# Fitting an antibody to a charged helical surface

Burying a charged side chain costs it its water, a loss that must be repaid by a polar partner. That is the problem posed by this site on a putative transcriptional regulator, where arginines and glutamates lie among nonpolar residues on helices and a short loop.

Target sequence: MNANLAPKKLRVRASVLDQARRLCGFTSDEQLGAELGLSSTTVRNLRHGRTSPTLITALKISRLAGVPIEGLIVEQADESAPAA

Starting antibody Fv: VH: QVQLVQSGGEVKKPGASVKVSCKASGYTFTYSSISWVRQAPGQGLEWMGWILLRSGVANYEQKFQGRVTMTTDTSTGTAYMELRSLTSDDTAVYYCARSYYKLVNGQPELQGQVWGQGTTVTVSS VL: DIQLTQSPDSLAVSLGERATINCKSSQSLLDDDTGEEKLAWYQQKPGQPPKLLIYWASIRLSGVPDRFSGSGSGTDFTLTISSLQAEDVAVYYCQQFHDDPQTFGGGTKVDIK

Predicted structure:
């Protein structure tokens, strides 16, 4: 039974995005996005766990927040996992 | 302790340009934004825009689009604001500002906001 | 653009009495993503740059006396000085940083009566 083994997606911890924003002195996701090379919409999607970061994006966030990559990533159950 | 030190006051003729510098000292924040705000004599505060110190990406208030250029020099930690095609309406004190954080128990907390001392620009014929 | 309307334009308050300054926004300043109210309060004395007192509508910056408090949400915000001191004579500004362009209120001059 594979339901308990559903694939997991890697997501960014929202608190790490907030830490990056605050440590850099940014007041908005527009400013954070500009630093990351992303739109504010893309930043919000990352914050709400809707999308996974690219490796480059994860590295940039890691540097801005002062958190190693393994500390900024969470595993999230894949919503597309098949029903039992 | 973080300080923002601005360049000295200037007197300009209409149609000229002015470039104001804003240098961070005491603490280097390569990943920080600098906001520029001006204040005409006897008037309130007017936001001009921000610039990201490391990347140089800027966002300007619409009334200044086409006349303002904000730049950075990351090697010196200095932000610049250049305003072109000056008129008497541009007579003001120009400020730079940034927020600063300190780690408290391993977490960043907003400690304050630092303002430069202001740069008086006078535009007169 | 978000417009901020401060009231009153000026007020005179006796030493030790309460001063109340209002700031009304043309749009909500609530950040739906973070739950933060994106409003700040500043004090400015003649010849000095502004000084941040309150951010996120109600959070007092470290070192700011506790007689200063901010309240409100959405579009209506208040700065209160519970017991006015001589050093509180200044102009006070609200600022929104919810949207660019960021904007300031017109200011409220506070004097001793």
């Amino acid at each position: 039974m594979n339901a308990n083994l559903a694939p997991k997606k890697l997501r960014v911890r929202a608190s790490v995005l907030d830490q990056a924003r605050r440590l850099c002195g940014f007041t908005s996701d527009e400013q954070l996005g500009a630093e990351l090379g992303l739109s504010s919409t893309t930043v919000r999607n990352l914050r709400h766990g809707r999308t996974s970061p690219t490796l480059i994006t994860a590295l940039k966030i890691s540097r801005l927040a002062g958190v190693p990559i393994e500390g900024l990533i969470v595993e999230q159950a894949d919503e597309s996992a098949p029903a039992a | 302790q973080v300080q923002l030190v601005q360049s000295g006051g200037e007197v300009k003729k209409p149609g000229a340009s002015v470039k104001v510098s804003c240098k961070a000292s005491g603490y280097t924040f390569t990943y920080s934004s600098i906001s520029w705000v001006r204040q005409a004599p006897g008037q309130g505060l007017e936001w001009m825009g921000w610039i990201l110190l490391r990347s140089g990406v800027a966002n300007y208030e619409q009334k200044f689009q086409g006349r303002v250029t904000m730049t950075t020099d990351t090697s010196t930690g200095t932000a610049y604001m250049e305003l072109r095609s000056l008129t008497s309406d541009d007579t003001a004190v120009y400020y730079c500002a940034r927020s600063y954080y300190k780690l408290v128990n391993g977490q960043p907390e907003l400690q304050g906001q630092v303002w430069g001392q202001g740069t008086t620009v006078t535009v007169s014929s | 653009d978000i417009q901020l309307t401060q009231s009153p334009d000026s007020l005179a308050v006796s030493l030790g009495e309460r001063a109340t300054i209002n700031c009304k926004s043309s749009q909500s300043l609530l950040d739906d993503d973070t739950g933060e109210e994106k409003l700040a309060w500043y004090q400015q004395k003649p010849g000095q740059p502004p000084k941040l007192l309150i951010y996120w509508a109600s959070i007092r910056l470290s070192g700011v006396p506790d007689r200063f408090s901010g309240s409100g949400s959405g579009t209506d915000f208040t700065l209160t000085i519970s017991s006015l001191q001589a050093e509180d004579v200044a102009v006070y500004y609200c600022q929104q940083f919810h949207d660019d362009p960021q904007t300031f209120g017109g200011g409220t001059k506070v004097d001793i009566k």

Numbering runs sequentially along each chain, without an antibody numbering scheme. All structures and outcomes here come from computation, with no assay behind them. The starting design, which the model cannot place reliably on the target, is the initial running best, and each round is built on and compared with the running best.

## CDR-H2 and CDR-L1

Round 1. What do heavy-chain W50L and light-chain D33W do together?

Result: The pair is predicted to destabilize the complex. One replacement removes an aromatic ring and the other trades a charge for one, but with no reliable pose before or after, contacts cannot explain the loss. The starting design stays.

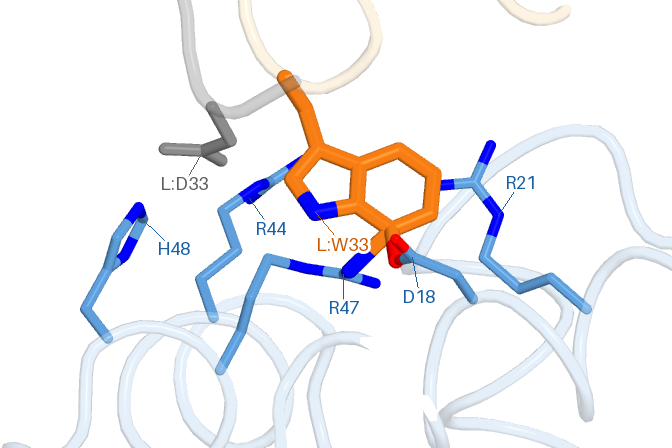
Light-chain D33W near target D18, R21, R44, R47 and H48, with the old side chain gray, the new one orange and target residues blue. Each close-up shows one of several predicted models, with close polar atoms joined by dashes; the text goes by what most predictions agree on, which may be fewer bonds.

Round 2. What happens with heavy-chain S55N in CDR-H2?

Result: This design is predicted to bind more tightly and becomes the running best. A pose emerges in which heavy-chain N55 hydrogen bonds to the backbone of target A34. Asparagine's amide reaches farther than serine's hydroxyl, which may help it meet that helix.

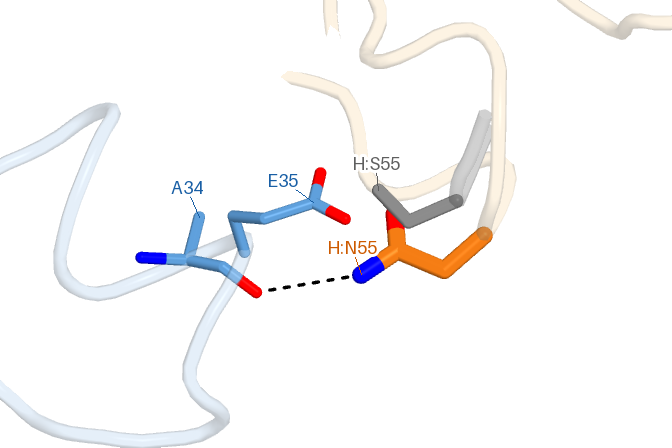
Heavy-chain S55N beside target A34 and E35.

Round 3. How does light-chain T34S fare in CDR-L1?

Result: Weaker binding is predicted, so threonine stays. It only grazes target D18 and R47, yet without its methyl group the pose becomes uncertain. Such faint contacts do not explain the change.

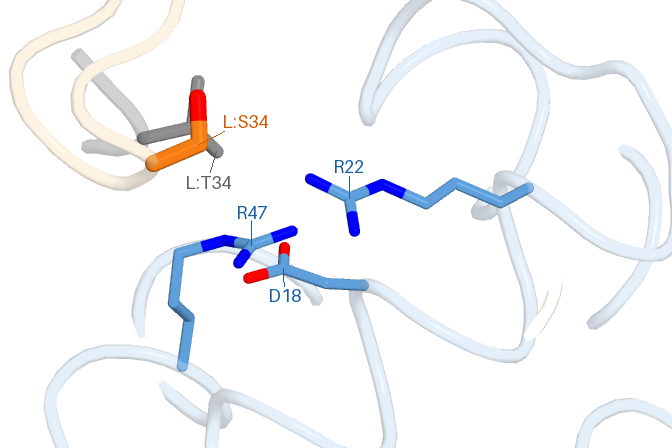
Light-chain T34S near target D18, R22 and R47.

## The target's loop and neighbouring arginines

Round 4. What follows from heavy-chain S33A in CDR-H1 with heavy-chain S99V in CDR-H3?

Result: The pair is predicted to stabilize the complex greatly, and both replacements join the running best. Heavy-chain A33 rests against target F26, as the serine did. Heavy-chain V99 packs against target G25, which serine hardly reached, while heavy-chain Y101 gives up its contact there. Nonpolar groups plausibly suit this loop better than hydroxyls, though the credit cannot be divided.

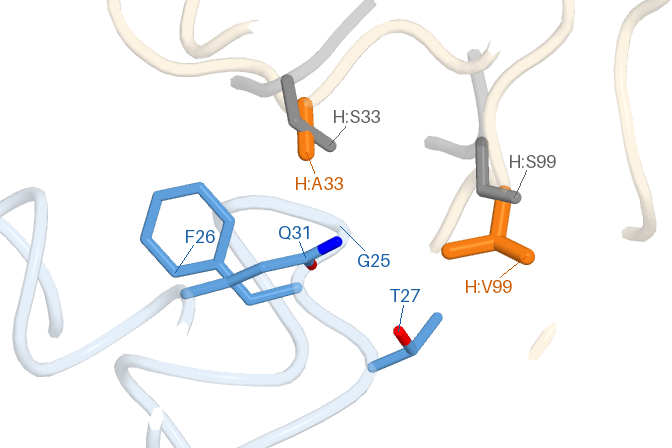
Heavy-chain S33A and S99V with target G25, F26, T27 and Q31.

Round 5. What is the effect of light-chain E36W in CDR-L1?

Result: Predicted binding is much weaker, and the glutamate is retained. It forms salt bridges with target R21 and R22, whereas the tryptophan variant has no dependable pose. A bulky neutral ring probably cannot stand in for that charge pairing.

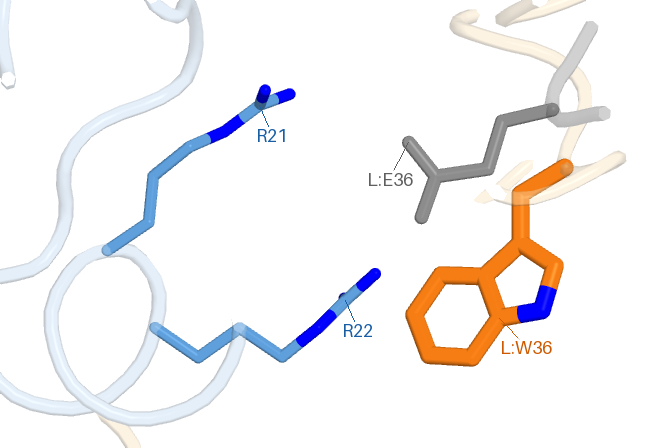
Light-chain E36W beside target R21 and R22.

## CDR-H3 and the surrounding contacts

Round 6. How do heavy-chain L103F and P108G, both in CDR-H3, affect the complex?

Result: They are predicted to destabilize it severely and are dropped. Phenylalanine keeps leucine's contact with target L23 and adds target Q19. However, proline's packing against target Q19 and R22 dwindles to glycine's light touch on R22, and light-chain E36 loses its salt bridge to target R21. The loop may sit differently with a larger ring and a flexible glycine.

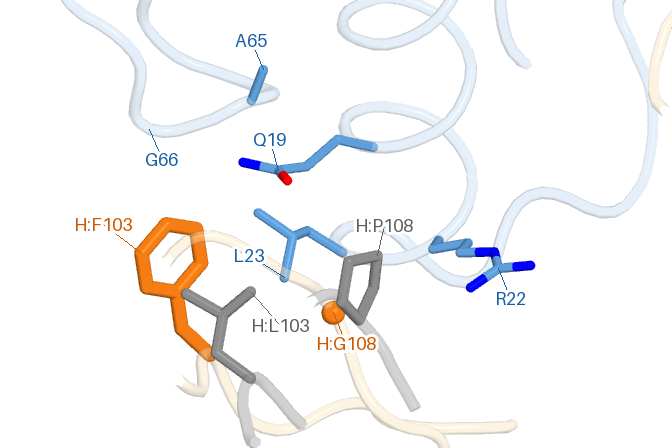
Heavy-chain L103F and P108G with target Q19, R22, L23, A65 and G66.

Round 7. What comes of heavy-chain N55S with the light-chain framework replacement Y55R?

Result: The variant is predicted to bind more weakly and is set aside. Serine loses the hydrogen bond to target A34, while arginine, like tyrosine, only brushes target T27. Heavy-chain A33 gains a backbone hydrogen bond to target C24, but the bridge from light-chain E36 to target R21 goes. The loss agrees with round 2, although arginine may contribute.

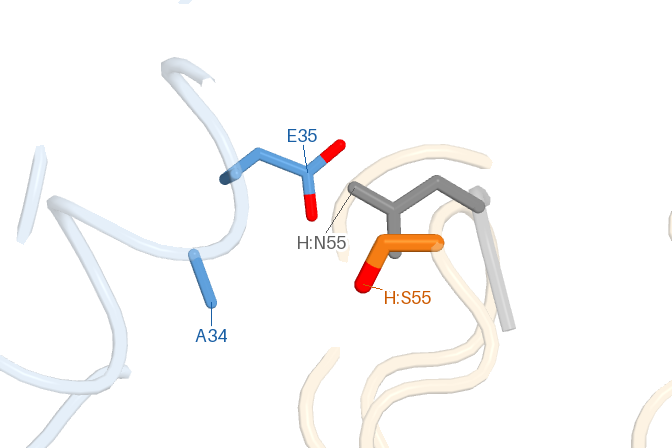
Heavy-chain N55S beside target A34 and E35.

Round 8. What do heavy-chain A33R and light-chain E36Y do?

Result: A large destabilization is predicted, so neither is kept. The model can no longer settle on a pose. Arginine may crowd the place where alanine meets target F26, and tyrosine cannot form glutamate's salt bridges to target R21 and R22. Either could be responsible.

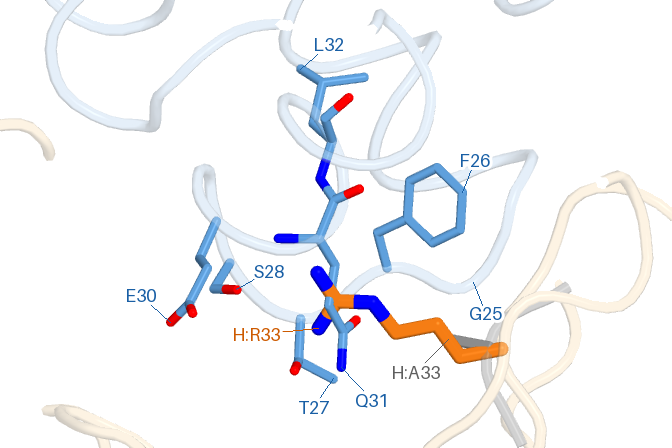
Heavy-chain A33R, laid onto the earlier design's pose, with target G25 through S28 and E30 through L32.

Round 9. How does CDR-H3 respond to heavy-chain Y101F and L103Y?

Result: The prediction is weaker binding, leaving the running best unchanged. Heavy-chain F101 still lies against target R22, and heavy-chain Y103 keeps target L23 while adding packing and a hydrogen bond to target Q19. Elsewhere, heavy-chain P108 loses target Q19, light-chain D33 loses target H48, and light-chain E36 loses target R21. The local gain seems to cost established contacts.

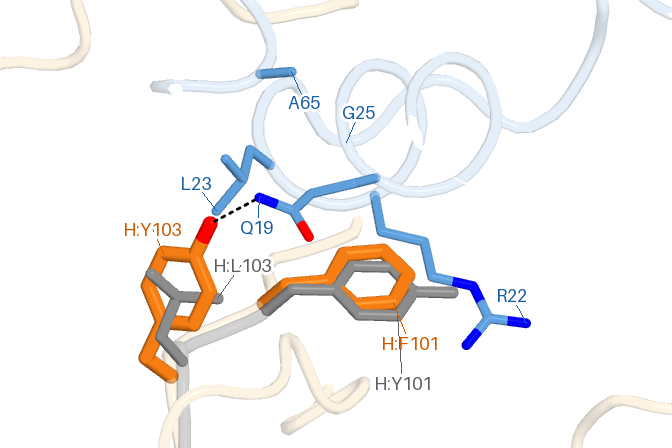
Heavy-chain L103Y and Y101F with target Q19, R22, L23, G25 and A65.

Round 10. What about heavy-chain S32G in CDR-H1 with heavy-chain Y101R?

Result: This pair is predicted to bind far more weakly and is discarded. Serine skims target C24 and F26, and tyrosine packs against target R22, but the variant cannot be placed with confidence. Glycine may loosen its loop, or the new arginine may repel the target's.

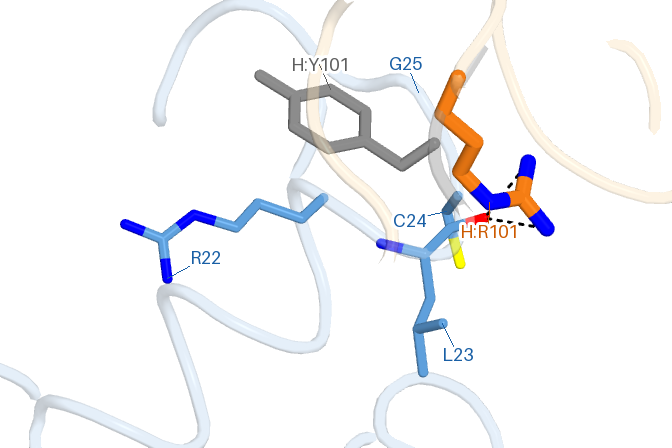
Heavy-chain Y101R near target R22, L23, C24 and G25.

## CDR-L3 and CDR-H3

Round 11. What does light-chain D100Y do in CDR-L3?

Result: It is predicted to destabilize the complex sharply and is not adopted. Aspartate sits near the like charge of target E30. Tyrosine removes that repulsion, hydrogen bonds to target S28 and Q31, and packs against target S28 and E30. These apparently favorable contacts do not explain the outcome, though the ring may be too bulky here.

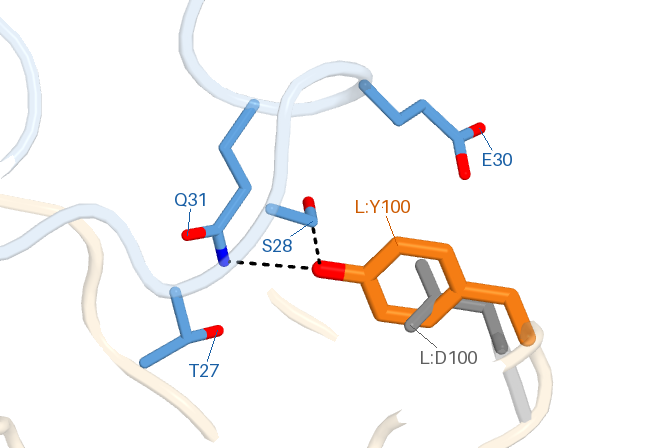
Light-chain D100Y with target T27, S28, E30 and Q31.

Round 12. How does heavy-chain P108G fare alone?

Result: Binding is predicted to weaken, so proline remains. Its packing against target Q19 and R22 gives way to faint contact with target R22 and L23. Proline likely supplies both surface and rigidity. The loss is smaller than in round 6, suggesting that heavy-chain L103F adds to the penalty in that pairing.

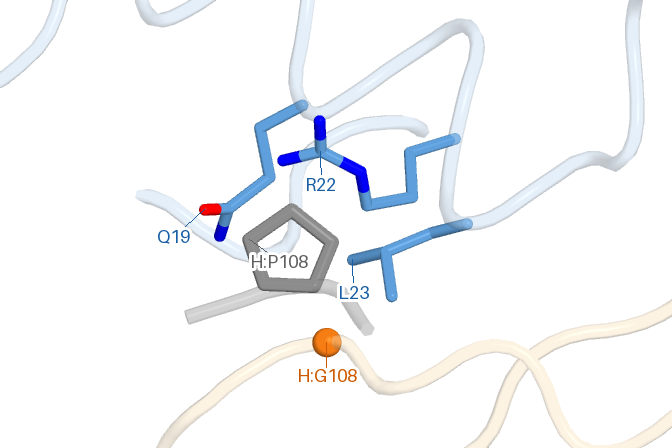
Heavy-chain P108G beside target Q19, R22 and L23.

Round 13. What happens with heavy-chain R98Y at the base of CDR-H3?

Result: The replacement is predicted to destabilize the complex and is left out. Arginine scarcely reaches target C24, and tyrosine makes no consistent target contact. Heavy-chain Y101 gains target G25 while light-chain D33 loses target H48, hinting at an indirect effect through loop shape.

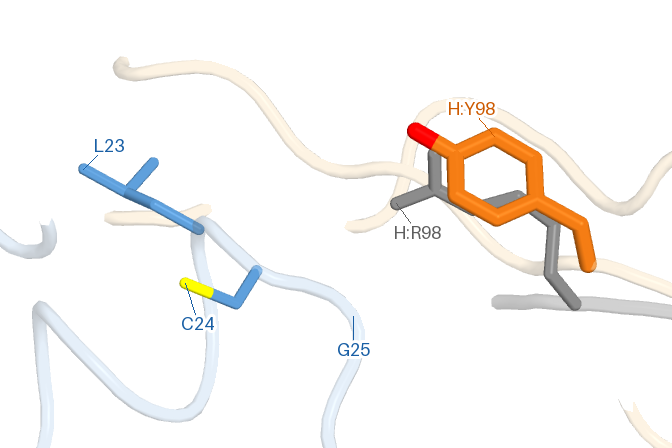
Heavy-chain R98Y near target L23, C24 and G25.

Round 14. What do light-chain Y55F and D100N do together?

Result: Tighter binding is predicted, and this becomes the running best. Phenylalanine packs against target T27, which tyrosine only grazed. Asparagine, similar in size to aspartate, turns a like-charge encounter with target E30 into a hydrogen bond. Heavy-chain N59 also bonds to target E30, and light-chain T34 settles against target R47, although light-chain W56 leaves target R22. Relieving repulsion without adding bulk may help, but neither replacement is tested alone.

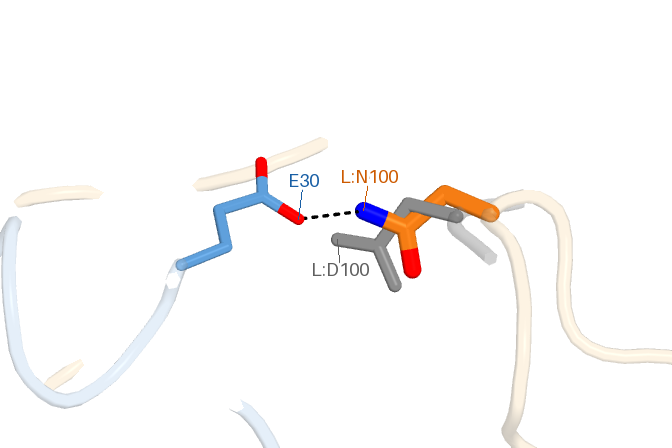
Light-chain D100N beside target E30.

## Around target T27

Round 15. What follows from light-chain K38Y in CDR-L1 with light-chain F55W?

Result: Together they are predicted to destabilize the complex heavily, and neither carries forward. Lysine hydrogen bonds to the backbone of target T27, and phenylalanine packs against the same residue. With both replaced, no reliable pose remains, perhaps because the larger rings crowd the loop.

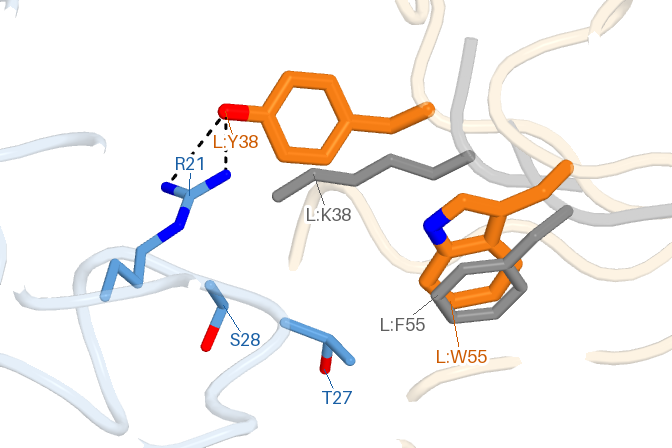
Light-chain K38Y and F55W near target R21, T27 and S28.

Round 16. What does light-chain K38Y do by itself?

Result: It is predicted to bind much more weakly, so lysine stays. The backbone hydrogen bond disappears, and tyrosine makes only glancing contact with target R21 and T27. Light-chain D33 and T34 also lose packing against target R44 and R47, respectively. Lysine's slender reach to the backbone seems to help position CDR-L1.

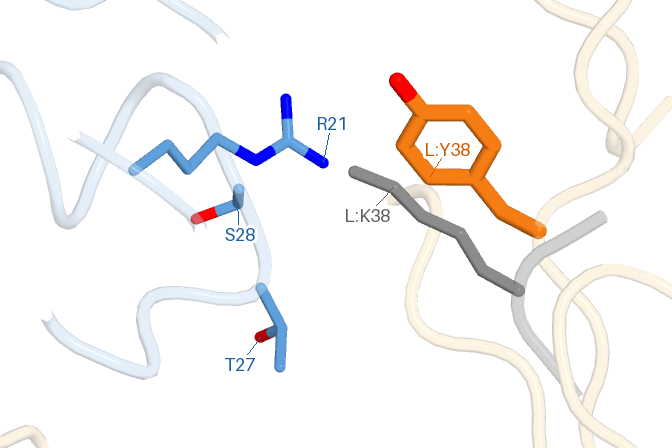
Light-chain K38Y with target R21, T27 and S28.

Round 17. How does heavy-chain Y101R combine with light-chain K38Y?

Result: The predicted complex is far less stable, and the running best stands. Arginine keeps tyrosine's packing against target R22 and L23 and adds a hydrogen bond to the R22 backbone. Light-chain Y38 leans on target S28 without lysine's bond to T27, and heavy-chain A33, L52 and L103 lose packing. Since light-chain K38Y alone causes a large loss, arginine's share is unclear.

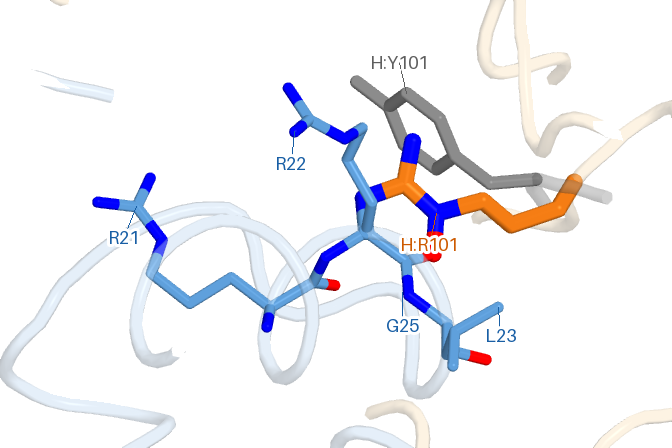
Heavy-chain Y101R with target R21, R22, L23 and G25.

## What this target wants

The overall best comes from round 14 and carries heavy-chain S33A, S55N and S99V with light-chain Y55F and D100N. It is predicted to bind far more tightly than the start, with moderate confidence in the modelled interface.

Its sequence: VH: QVQLVQSGGEVKKPGASVKVSCKASGYTFTYSAISWVRQAPGQGLEWMGWILLRNGVANYEQKFQGRVTMTTDTSTGTAYMELRSLTSDDTAVYYCARVYYKLVNGQPELQGQVWGQGTTVTVSS VL: DIQLTQSPDSLAVSLGERATINCKSSQSLLDDDTGEEKLAWYQQKPGQPPKLLIFWASIRLSGVPDRFSGSGSGTDFTLTISSLQAEDVAVYYCQQFHDNPQTFGGGTKVDIK

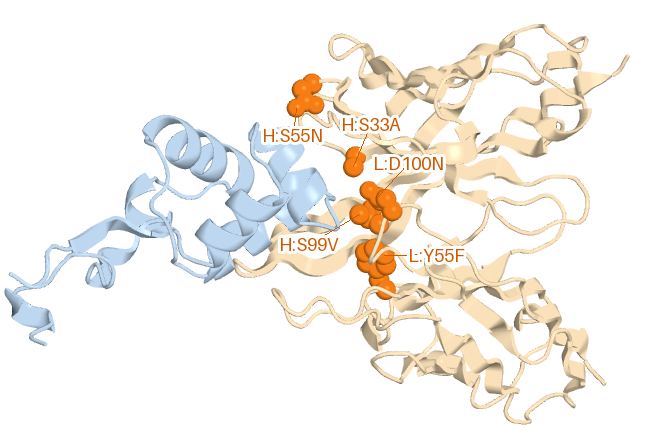
The whole final complex, with the target pale blue, the binder pale orange and side chains that differ from the start as orange spheres.

The predictions favor compact nonpolar residues at heavy-chain 33 and 99 against target F26 and G25, and phenylalanine at light-chain 55 against target T27, though each arrives as part of a pair. Along the helix bearing target Q19, R22 and L23, they favor keeping heavy-chain Y101, L103 and P108.

Polar positions are favored when matched to a partner: an acid at light-chain 36 for target R21 and R22, lysine at light-chain 38 for the T27 backbone, asparagine at heavy-chain 55 for the A34 backbone, and probably a neutral amide at light-chain 100 for target E30. The model also pairs heavy-chain R54 with target E35 and light-chain D33 with target R44.

The predictions argue against aromatic rings at light-chain 36, 38 and 100, glycine at heavy-chain 108, and new contacts that come at the expense of established ones.